# Tuning a nanobody against a HEPN domain-containing protein

A tyrosine at the end of a helix marked the binding site on the target, a HEPN domain-containing protein from unclassified Roseateles. It offered a nanobody both an aromatic ring to lie against and a backbone for hydrogen bonding.

Target sequence: MPVTDKQLKRSAEGLAGEARDEAGRRSAISRVYYAAYHRCLRWERSLPAMSPARTRGGVHRQLIARLQTPDVECDSVLAERSRRLGQLLEDQFRRRVDADYHLQASLSASELDDQLSAAREVFEKCAAPNT

Starting nanobody: QVQLVESGGGLVQAGGSLRLSCAASGSISSIKTMGWYRQAPGKQRELVAAIDPFGITQYADSVKGRFTLSRDNAKNTVYLQMNSLKPEDTAVYYCNVEIIGDYWGQGTQVTVSS

Predicted structure:
């Protein structure tokens, strides 16, 4: 594999530490999202069944929808974790859209910190034992 | 606005190969994730393959090892190389690109005969 989600996360954290202007912060926000996205995608493969949720959007919205609507075979612990991961990823997706596409809007100073905090929780929850 | 031009579909025998391409044009400076979905009659549209701006690919389990997605950033084009085709791969294949929302192509028919 050319790149892992852990390598993406490390790269994104490096960009965040080097950011000196809004363009740098936007780049870090975007890279942090993709790291969290791929981590959630890998975590989802460990579930007893894939969520039946479907949406009209592409792969990002599809994953978020699946995480927020866990399959009935998920026990309450997995279902609650799945819904939390879906909310974290949705929040990060919205920040990524702002960073990537809303070029004329100003991002608040806390957006990068919030993005980093959300991604750390994603990685922690995905690494937690499923038992 | 973004325009998508899909090509490369057609009729092919089982075990054969096809290469789909999707060229994006228009207001395309912000395209991030590109990919292919498919829909067979009476079924829901499903992911086939997607590639993000960092080159990370995602494949449906049913196509892993047989299909390869690649991206030419200079041409804003993705290619889906489909090898070892099976009758169950018969579907309309839709290109998808992400900008602020998702843009979909009109679809290209792939028919695999036994």
């Amino acid at each position: 594999m050319p790149v892992t989600d852990k390598q993406l996360k490390r790269s994104a954290e490096g960009l965040a530490g080097e950011a000196r202007d809004e363009a740098g912060r936007r780049s870090a926000i975007s890279r942090v999202y993709y790291a969290a996205y791929h981590r959630c995608l890998r975590w989802e493969r460990s579930l007893p069944a894939m969520s039946p949720a479907r949406t009209r959007g592409g792969v990002h919205r599809q994953l978020i929808a699946r995480l927020q609507t866990p399959d009935v075979e998920c026990d309450s612990v997995l279902a609650e974790r799945s819904r939390r991961l879906g909310q974290l990823l949705e929040d990060q997706f919205r920040r990524r859209v702002d960073a990537d596409y809303h070029l004329q809007a100003s991002l608040s100073a806390s957006e990068l910190d919030d993005q980093l905090s959300a991604a750390r929780e994603v990685f922690e929850k995905c690494a937690a034992p499923n038992t | 606005q973004v325009q998508l031009v899909e090509s490369g579909g057609g009729l092919v025998q089982a075990g054969g190969s096809l290469r789909l391409s999707c060229a994006a044009s228009g207001s395309i400076s912000s395209i991030k994730t590109m990919g292919w979905y498919r829909q067979a009659p009476g079924k829901q549209r499903e992911l086939v393959a997607a590639i993000d701006p960092f080159g990370i690919t995602q494949y449906a389990d049913s196509v892993k090892g047989r299909f390869t997605l690649s991206r030419d950033n200079a041409k804003n084009t993705v290619y889906l190389q489909m090898n070892s085709l099976k009758p169950e791969d018969t579907a309309v294949y839709y290109c998808n690109v992400e900008i602020i929302g998702d843009y979909w192509g009109q679809g290209t028919q792939v028919t695999v005969s036994s």

All structures and binding effects here were computed rather than measured, and may be mistaken. Residues are numbered sequentially along each chain, without an antibody numbering scheme.

That tyrosine, target Tyr101, met the nanobody's CDR1 and CDR3 loops. CDR2 covered a helical surface around target Tyr34 and His38, the framework lay against target Gly58 and Val59, and acidic CDR3 residues paired with target Arg61 and Arg96. Each variant was made from, and compared with, the best design so far, called the current lead.

## I100E

The CDR3 replacement I100E came out ahead in the prediction and became the current lead. Isoleucine had simply rested against target Tyr101. Glutamate kept that contact, hydrogen-bonded to Tyr101 through the backbone and added a hydrogen bond to target His102, which suggests that this edge of the site suits a polar partner.

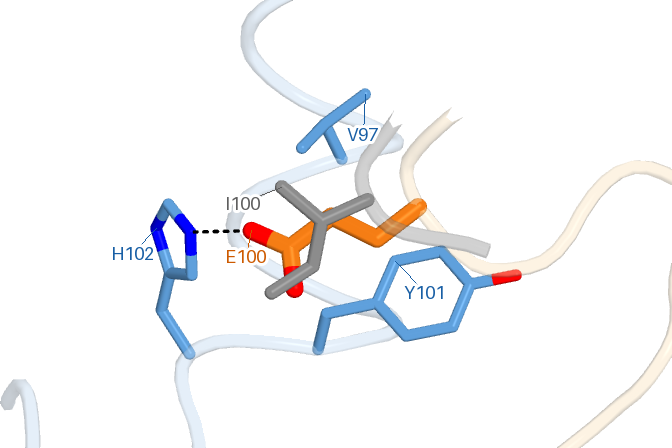
I100E beside target Val97, Tyr101 and His102, with the old side chain gray, the new one orange and target residues blue. Dashes in these pictures mark polar contacts in a single prediction; the text follows the consensus of the predictions, so the two can differ.

## S29W/I56Y

S29W/I56Y left predicted binding about the same and was not kept. In CDR1, tryptophan reached target Tyr101 and Leu103, where serine had only grazed Tyr101. In CDR2, tyrosine retained isoleucine's contacts with target Val3 and Leu8 but lost His38. Gains and losses may have cancelled.

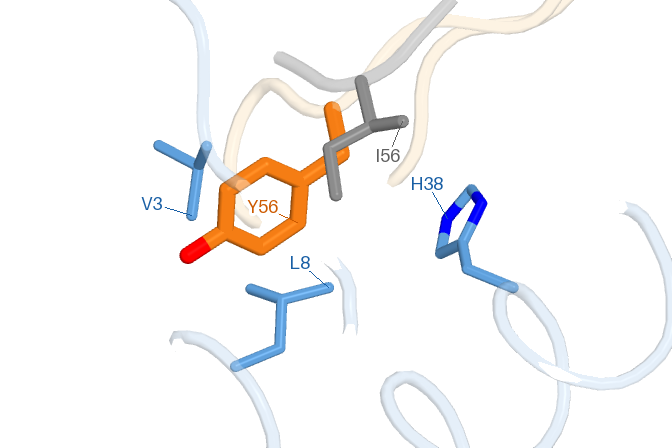
I56Y with target Val3, Leu8 and His38.

## F54Y/Q58G

The CDR2 variant F54Y/Q58G was predicted to bind far worse and was dropped. Binder Phe54 had nestled against target Leu8, Arg31 and Tyr34, while Gln58 hydrogen-bonded to target Tyr37 and touched Leu41 and Val59. The variant could not be placed reliably, and either the added hydroxyl or the deleted glutamine side chain could have been responsible.

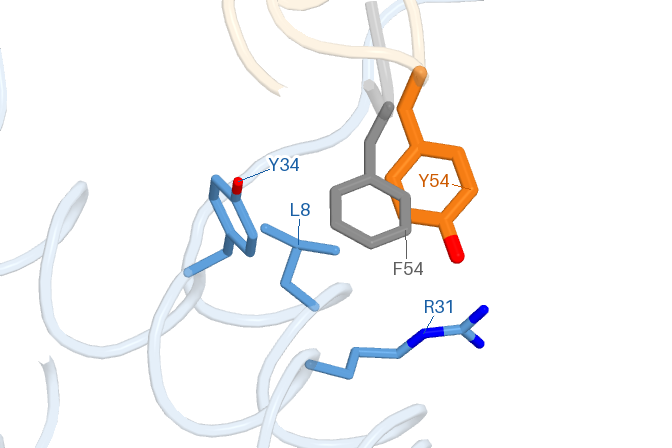
F54Y laid onto the earlier design's pose, with target Leu8, Arg31 and Tyr34.

## P53V

P53V, in CDR2, was expected to hurt binding, so proline stayed. Its ring had lain against target Tyr34, whereas valine found no lasting contact, and neighbouring binder Asp52 also lost its packing on Tyr34. Proline's rigidity may help shape this turn.

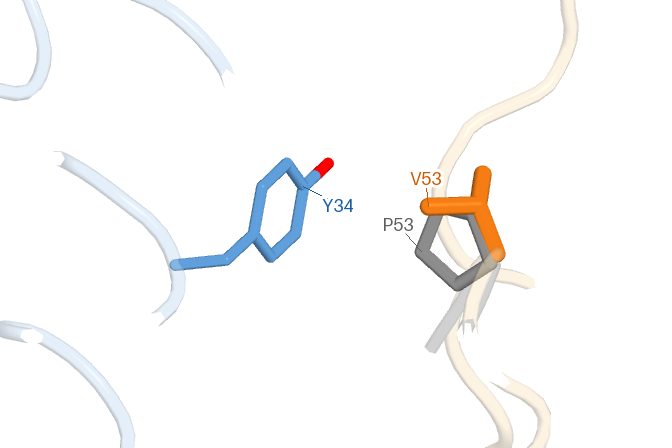
P53V next to target Tyr34.

## D102Y

With D102Y, the nanobody fell far behind in the prediction, and the lead stood. This CDR3 aspartate had touched target Gly57 and hydrogen-bonded to the backbone of Gly58. No dependable complex emerged, but a bulky ring plausibly fits poorly where a short carboxylate meets a loop's backbone.

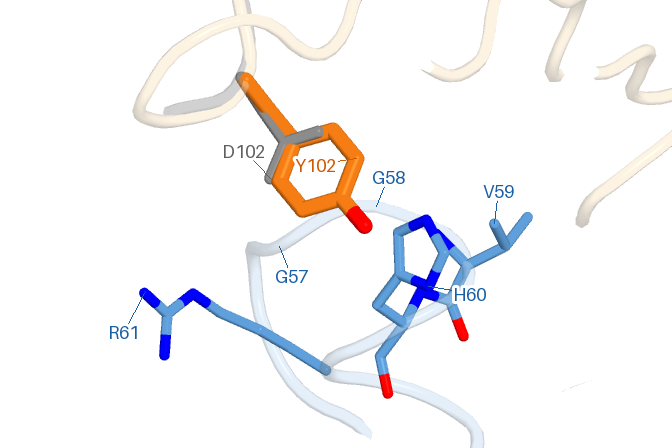
D102Y laid onto the earlier design's pose, along target Gly57 to Arg61.

## E98V

E98V was predicted to bind much worse and was discarded. In CDR3, glutamate had formed a hydrogen bond with target His60 and a salt bridge with Arg96. Valine can make neither, a likely reason for the loss, although the variant's binding arrangement remained uncertain.

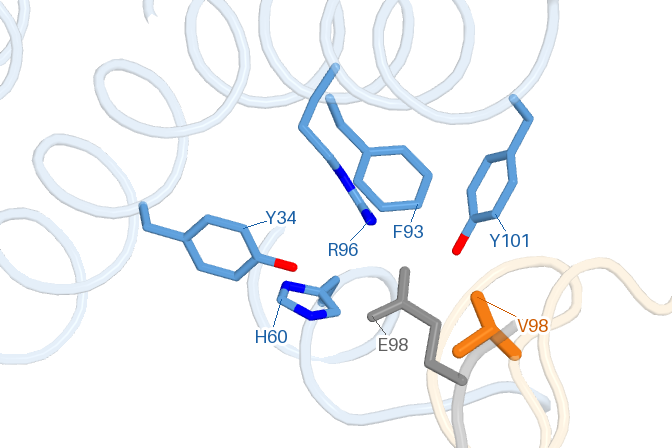
E98V among target Tyr34, His60, Phe93, Arg96 and Tyr101.

## P53H

P53H came out far behind in the prediction and was set aside. Histidine still touched target Tyr34, but binder Asp52 no longer did, and a backbone hydrogen bond to target Tyr101 shifted from binder Glu100 to Ile99. These modest changes do not explain so large a drop.

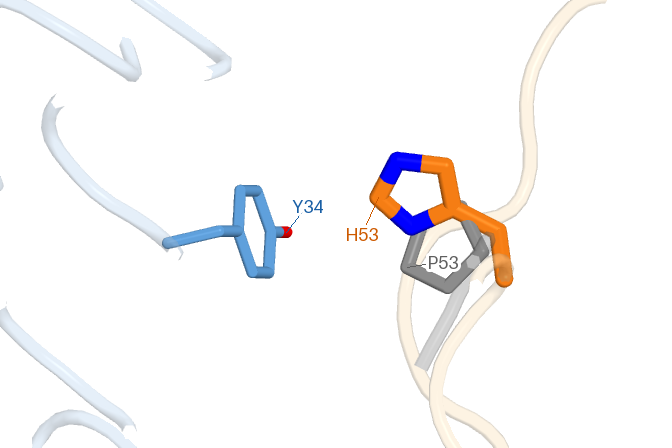
P53H next to target Tyr34.

## D52N/I56T

Together, D52N/I56T were expected to hurt binding severely, and neither was retained. In CDR2, Asp52 had contacted target Tyr34 and hydrogen-bonded to His38, while Ile56 lay against target Val3, Leu8 and His38. The pair removed both a charge and some hydrophobic surface, and yielded no trustworthy structure from which to judge either loss.

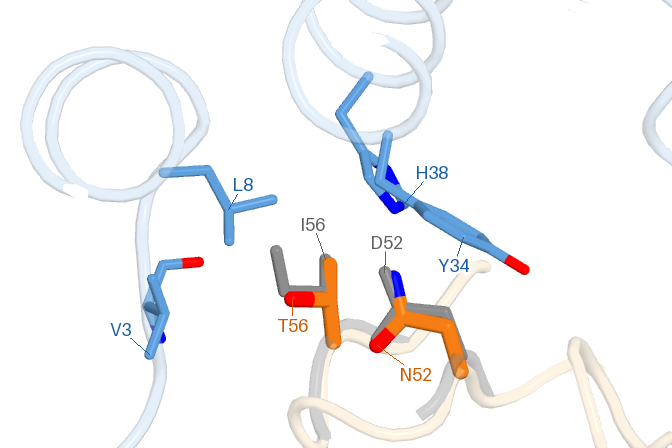
D52N/I56T laid onto the earlier design's pose, with target Val3, Leu8, Tyr34 and His38.

## S29V/I56L

S29V/I56L drew roughly level in the prediction, leaving the lead unchanged. Valine made fuller contact with target Tyr101 than serine had, while leucine kept target Val3 and His38 but lost Leu8. Nearby, binder Ile31 gained contacts with target Asp100 and Tyr101 as binder Lys32 lost its salt bridge to Asp100, perhaps an even exchange.

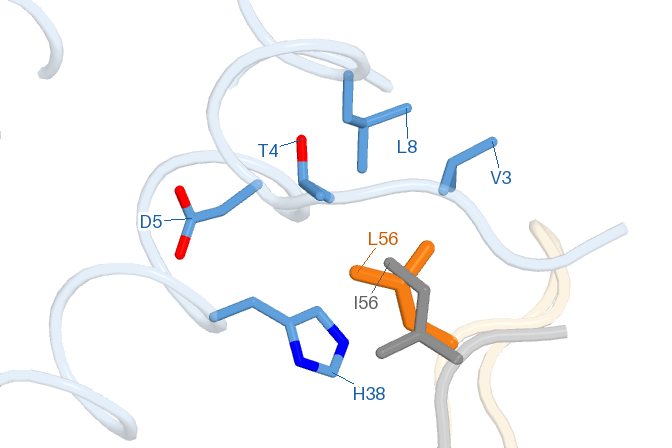
I56L with target Val3, Thr4, Asp5, Leu8 and His38.

## T33L/P53W

The prediction put T33L/P53W far behind, and it went no further. Thr33 in CDR1 had hydrogen-bonded to target His60, and Pro53 in CDR2 had rested on target Tyr34. The variant had no convincing placement. Loss of the hydroxyl, crowding by larger side chains, or both may have contributed.

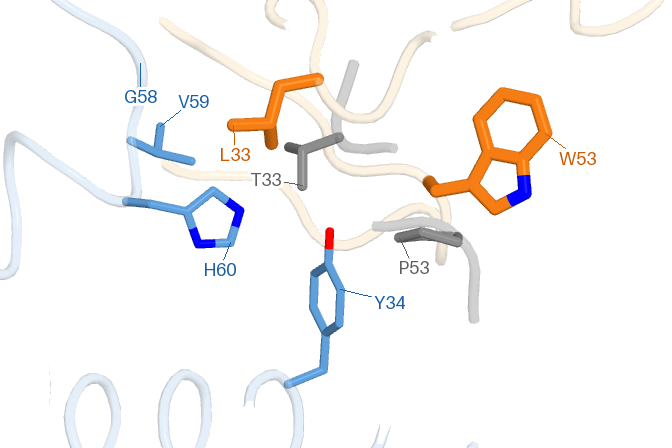
T33L/P53W with target Tyr34, Gly58, Val59 and His60.

## N96S

N96S made little difference to predicted binding and was not adopted. This CDR3 asparagine had only brushed target Gly58, and serine made no consistent contact, so there was apparently little to lose.

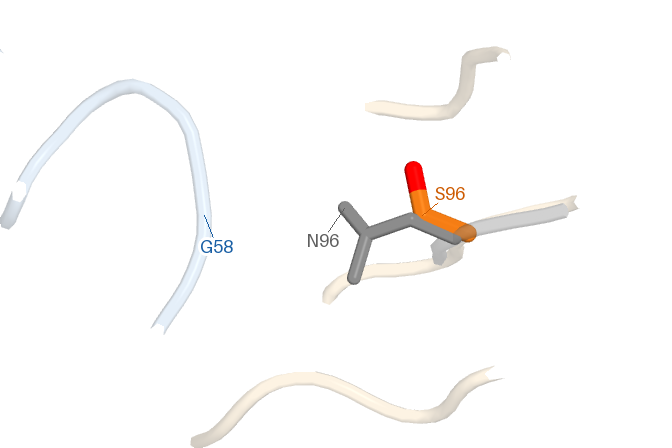
N96S near target Gly58.

## I99E

I99E was predicted to bind better and joined I100E in the current lead. Both the old and new CDR3 side chains merely skimmed target Tyr101, so the contacts do not explain the gain. Glutamate may suit a position near solvent or complement the arginine-rich site from a distance.

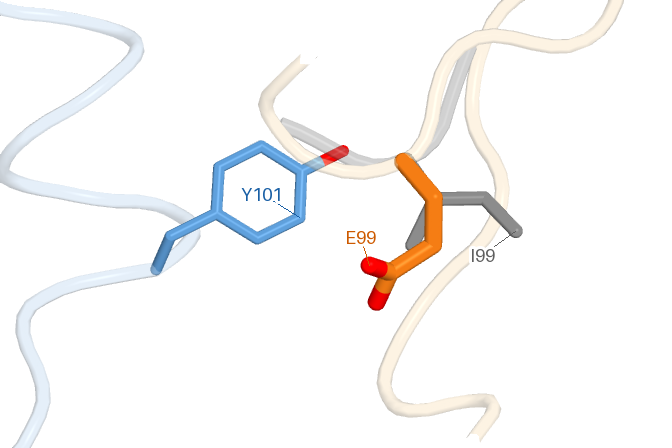
I99E near target Tyr101.

## F54N/N96G

F54N/N96G fell far behind the new lead in the prediction and was dropped. It removed the CDR2 ring that had met target Leu8, Arg31 and Tyr34, and put flexible glycine in CDR3 near target Gly58. The complex could not be modelled with confidence. Lost aromatic packing is a plausible cause, but a looser CDR3 cannot be excluded.

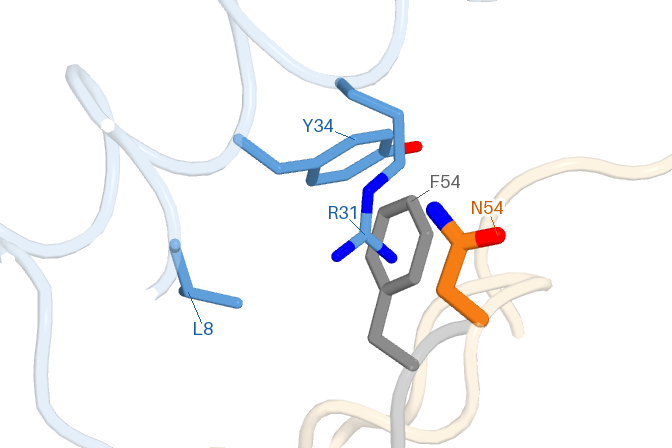
F54N with target Leu8, Arg31 and Tyr34.

## D52I

D52I was expected to hurt binding, and aspartate remained. Isoleucine spread across target Tyr34, Tyr37, His38 and Val59 but gave up aspartate's hydrogen bond to His38. Binder Lys32 also lost its salt bridge to target Asp100. Broader packing apparently did not repay the lost polar interactions.

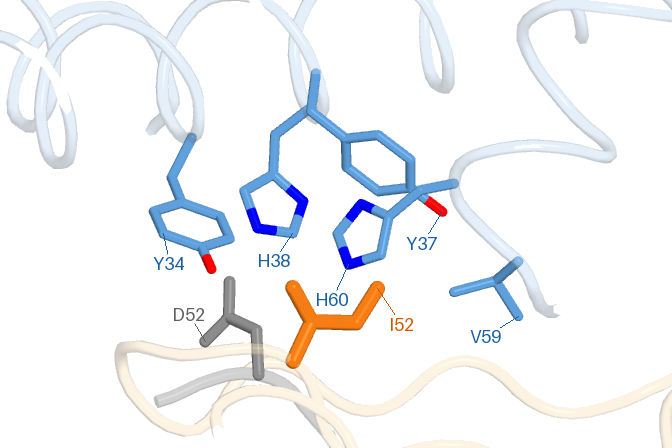
D52I among target Tyr34, Tyr37, His38, Val59 and His60.

## D52N

On its own, D52N was predicted to bind far worse and was rejected. Asparagine stayed against target Tyr34 but, despite its similar shape, lost the hydrogen bond to His38. Both replacements at this position thus pointed to a need for the carboxylate, with isoleucine's extra packing perhaps softening the loss.

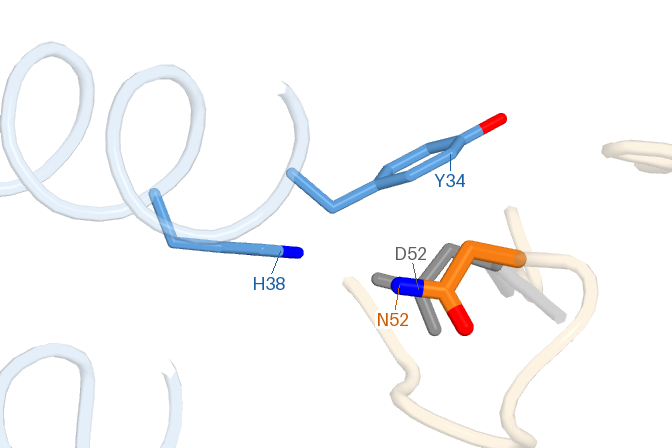
D52N with target Tyr34 and His38.

## Q58F

Q58F came out far behind in the prediction, so glutamine was kept. Phenylalanine pressed against target Tyr37, His38 and Val59 but lost the hydrogen bond to Tyr37 and the contact with Leu41. The salt bridge from binder Asp61 to target Arg45 also disappeared. Hydrophobic bulk again seemed a poor substitute for polar pairing.

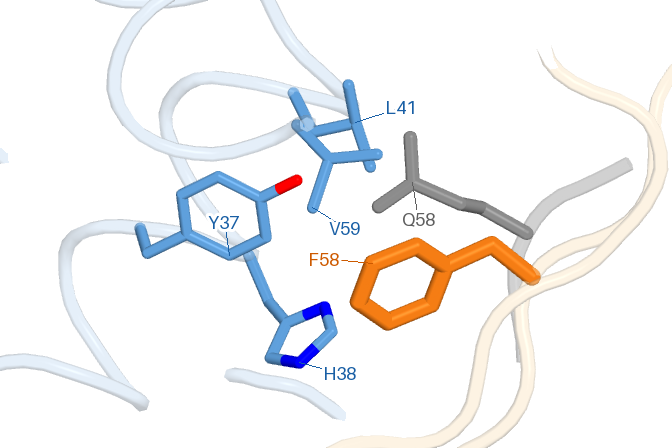
Q58F with target Tyr37, His38, Leu41 and Val59.

## P53V/E100V

P53V/E100V was expected to hurt binding greatly and was discarded. Binder Val53 lost proline's contact with target Tyr34. Binder Val100 still touched target Tyr101 but lacked glutamate's hydrogen bonds to Tyr101 and His102. P53V alone had cost less, which suggests that E100V added to the damage, although that comparison involved an earlier lead.

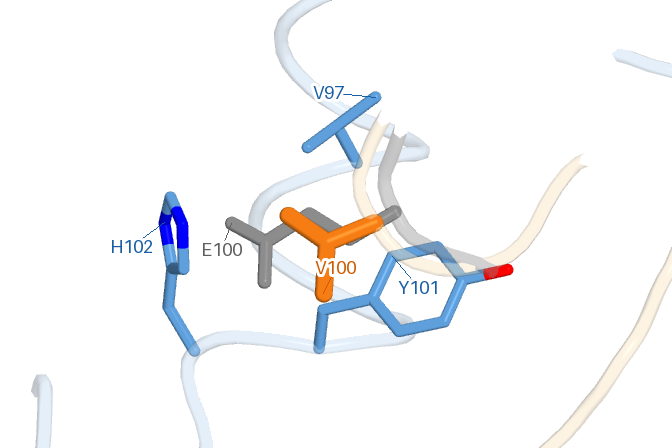
E100V with target Val97, Tyr101 and His102.

## S29R/S30Q

The CDR1 variant S29R/S30Q came out ahead in the prediction and became the current lead. Arg29 lay against target Tyr101, where serine had made no stable contact. Gln30 preserved the backbone hydrogen bond to Tyr101, added packing against it and hydrogen-bonded to the backbone of target Asp100, while binder Lys32 lost touch with Tyr101. Longer reach probably helped, but neither replacement was tested alone.

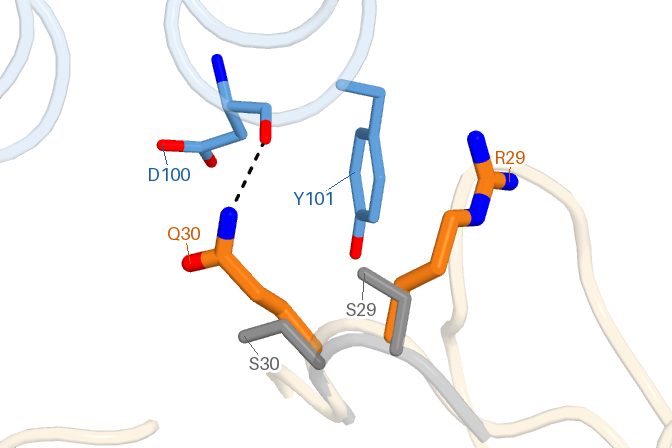
S29R/S30Q with target Asp100 and Tyr101.

## S29R/S30Q/I99E/I100E and the target's preferences

The best design overall carried S29R/S30Q/I99E/I100E. It was predicted to bind far better than the starting nanobody, with a confidently modelled interface.

Final nanobody: QVQLVESGGGLVQAGGSLRLSCAASGSIRQIKTMGWYRQAPGKQRELVAAIDPFGITQYADSVKGRFTLSRDNAKNTVYLQMNSLKPEDTAVYYCNVEEEGDYWGQGTQVTVSS

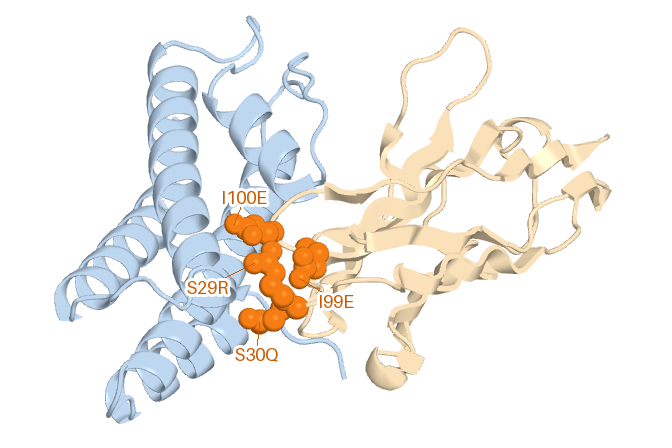
The whole final complex, with the target pale blue, the binder pale orange and side chains that differ from the start as orange spheres.

The predictions favored a binder with closely matched polar groups at the centre of the interface: Asp52 for target His38, Gln58 for target Tyr37, Glu98 for target His60 and Arg96, and Asp102 for the target's Gly58 backbone and Arg61. They also favored rigid Pro53 against target Tyr34. The binder's aromatic Phe54 and hydrogen-bonding Thr33 appeared worth preserving, though both were changed only alongside other residues.

Room for improvement lay around target Tyr101, where the predictions favored glutamates at binder positions 99 and 100 and the long, polar pair Arg29 and Gln30. Serine at position 96 and paired hydrophobic replacements at 29 and 56 brought no clear change. The moves to avoid, by these predictions, were replacing the CDR2 proline, neutralizing the central carboxylates and trading a hydrogen bond for hydrophobic bulk, even when the new side chain touched more of the target.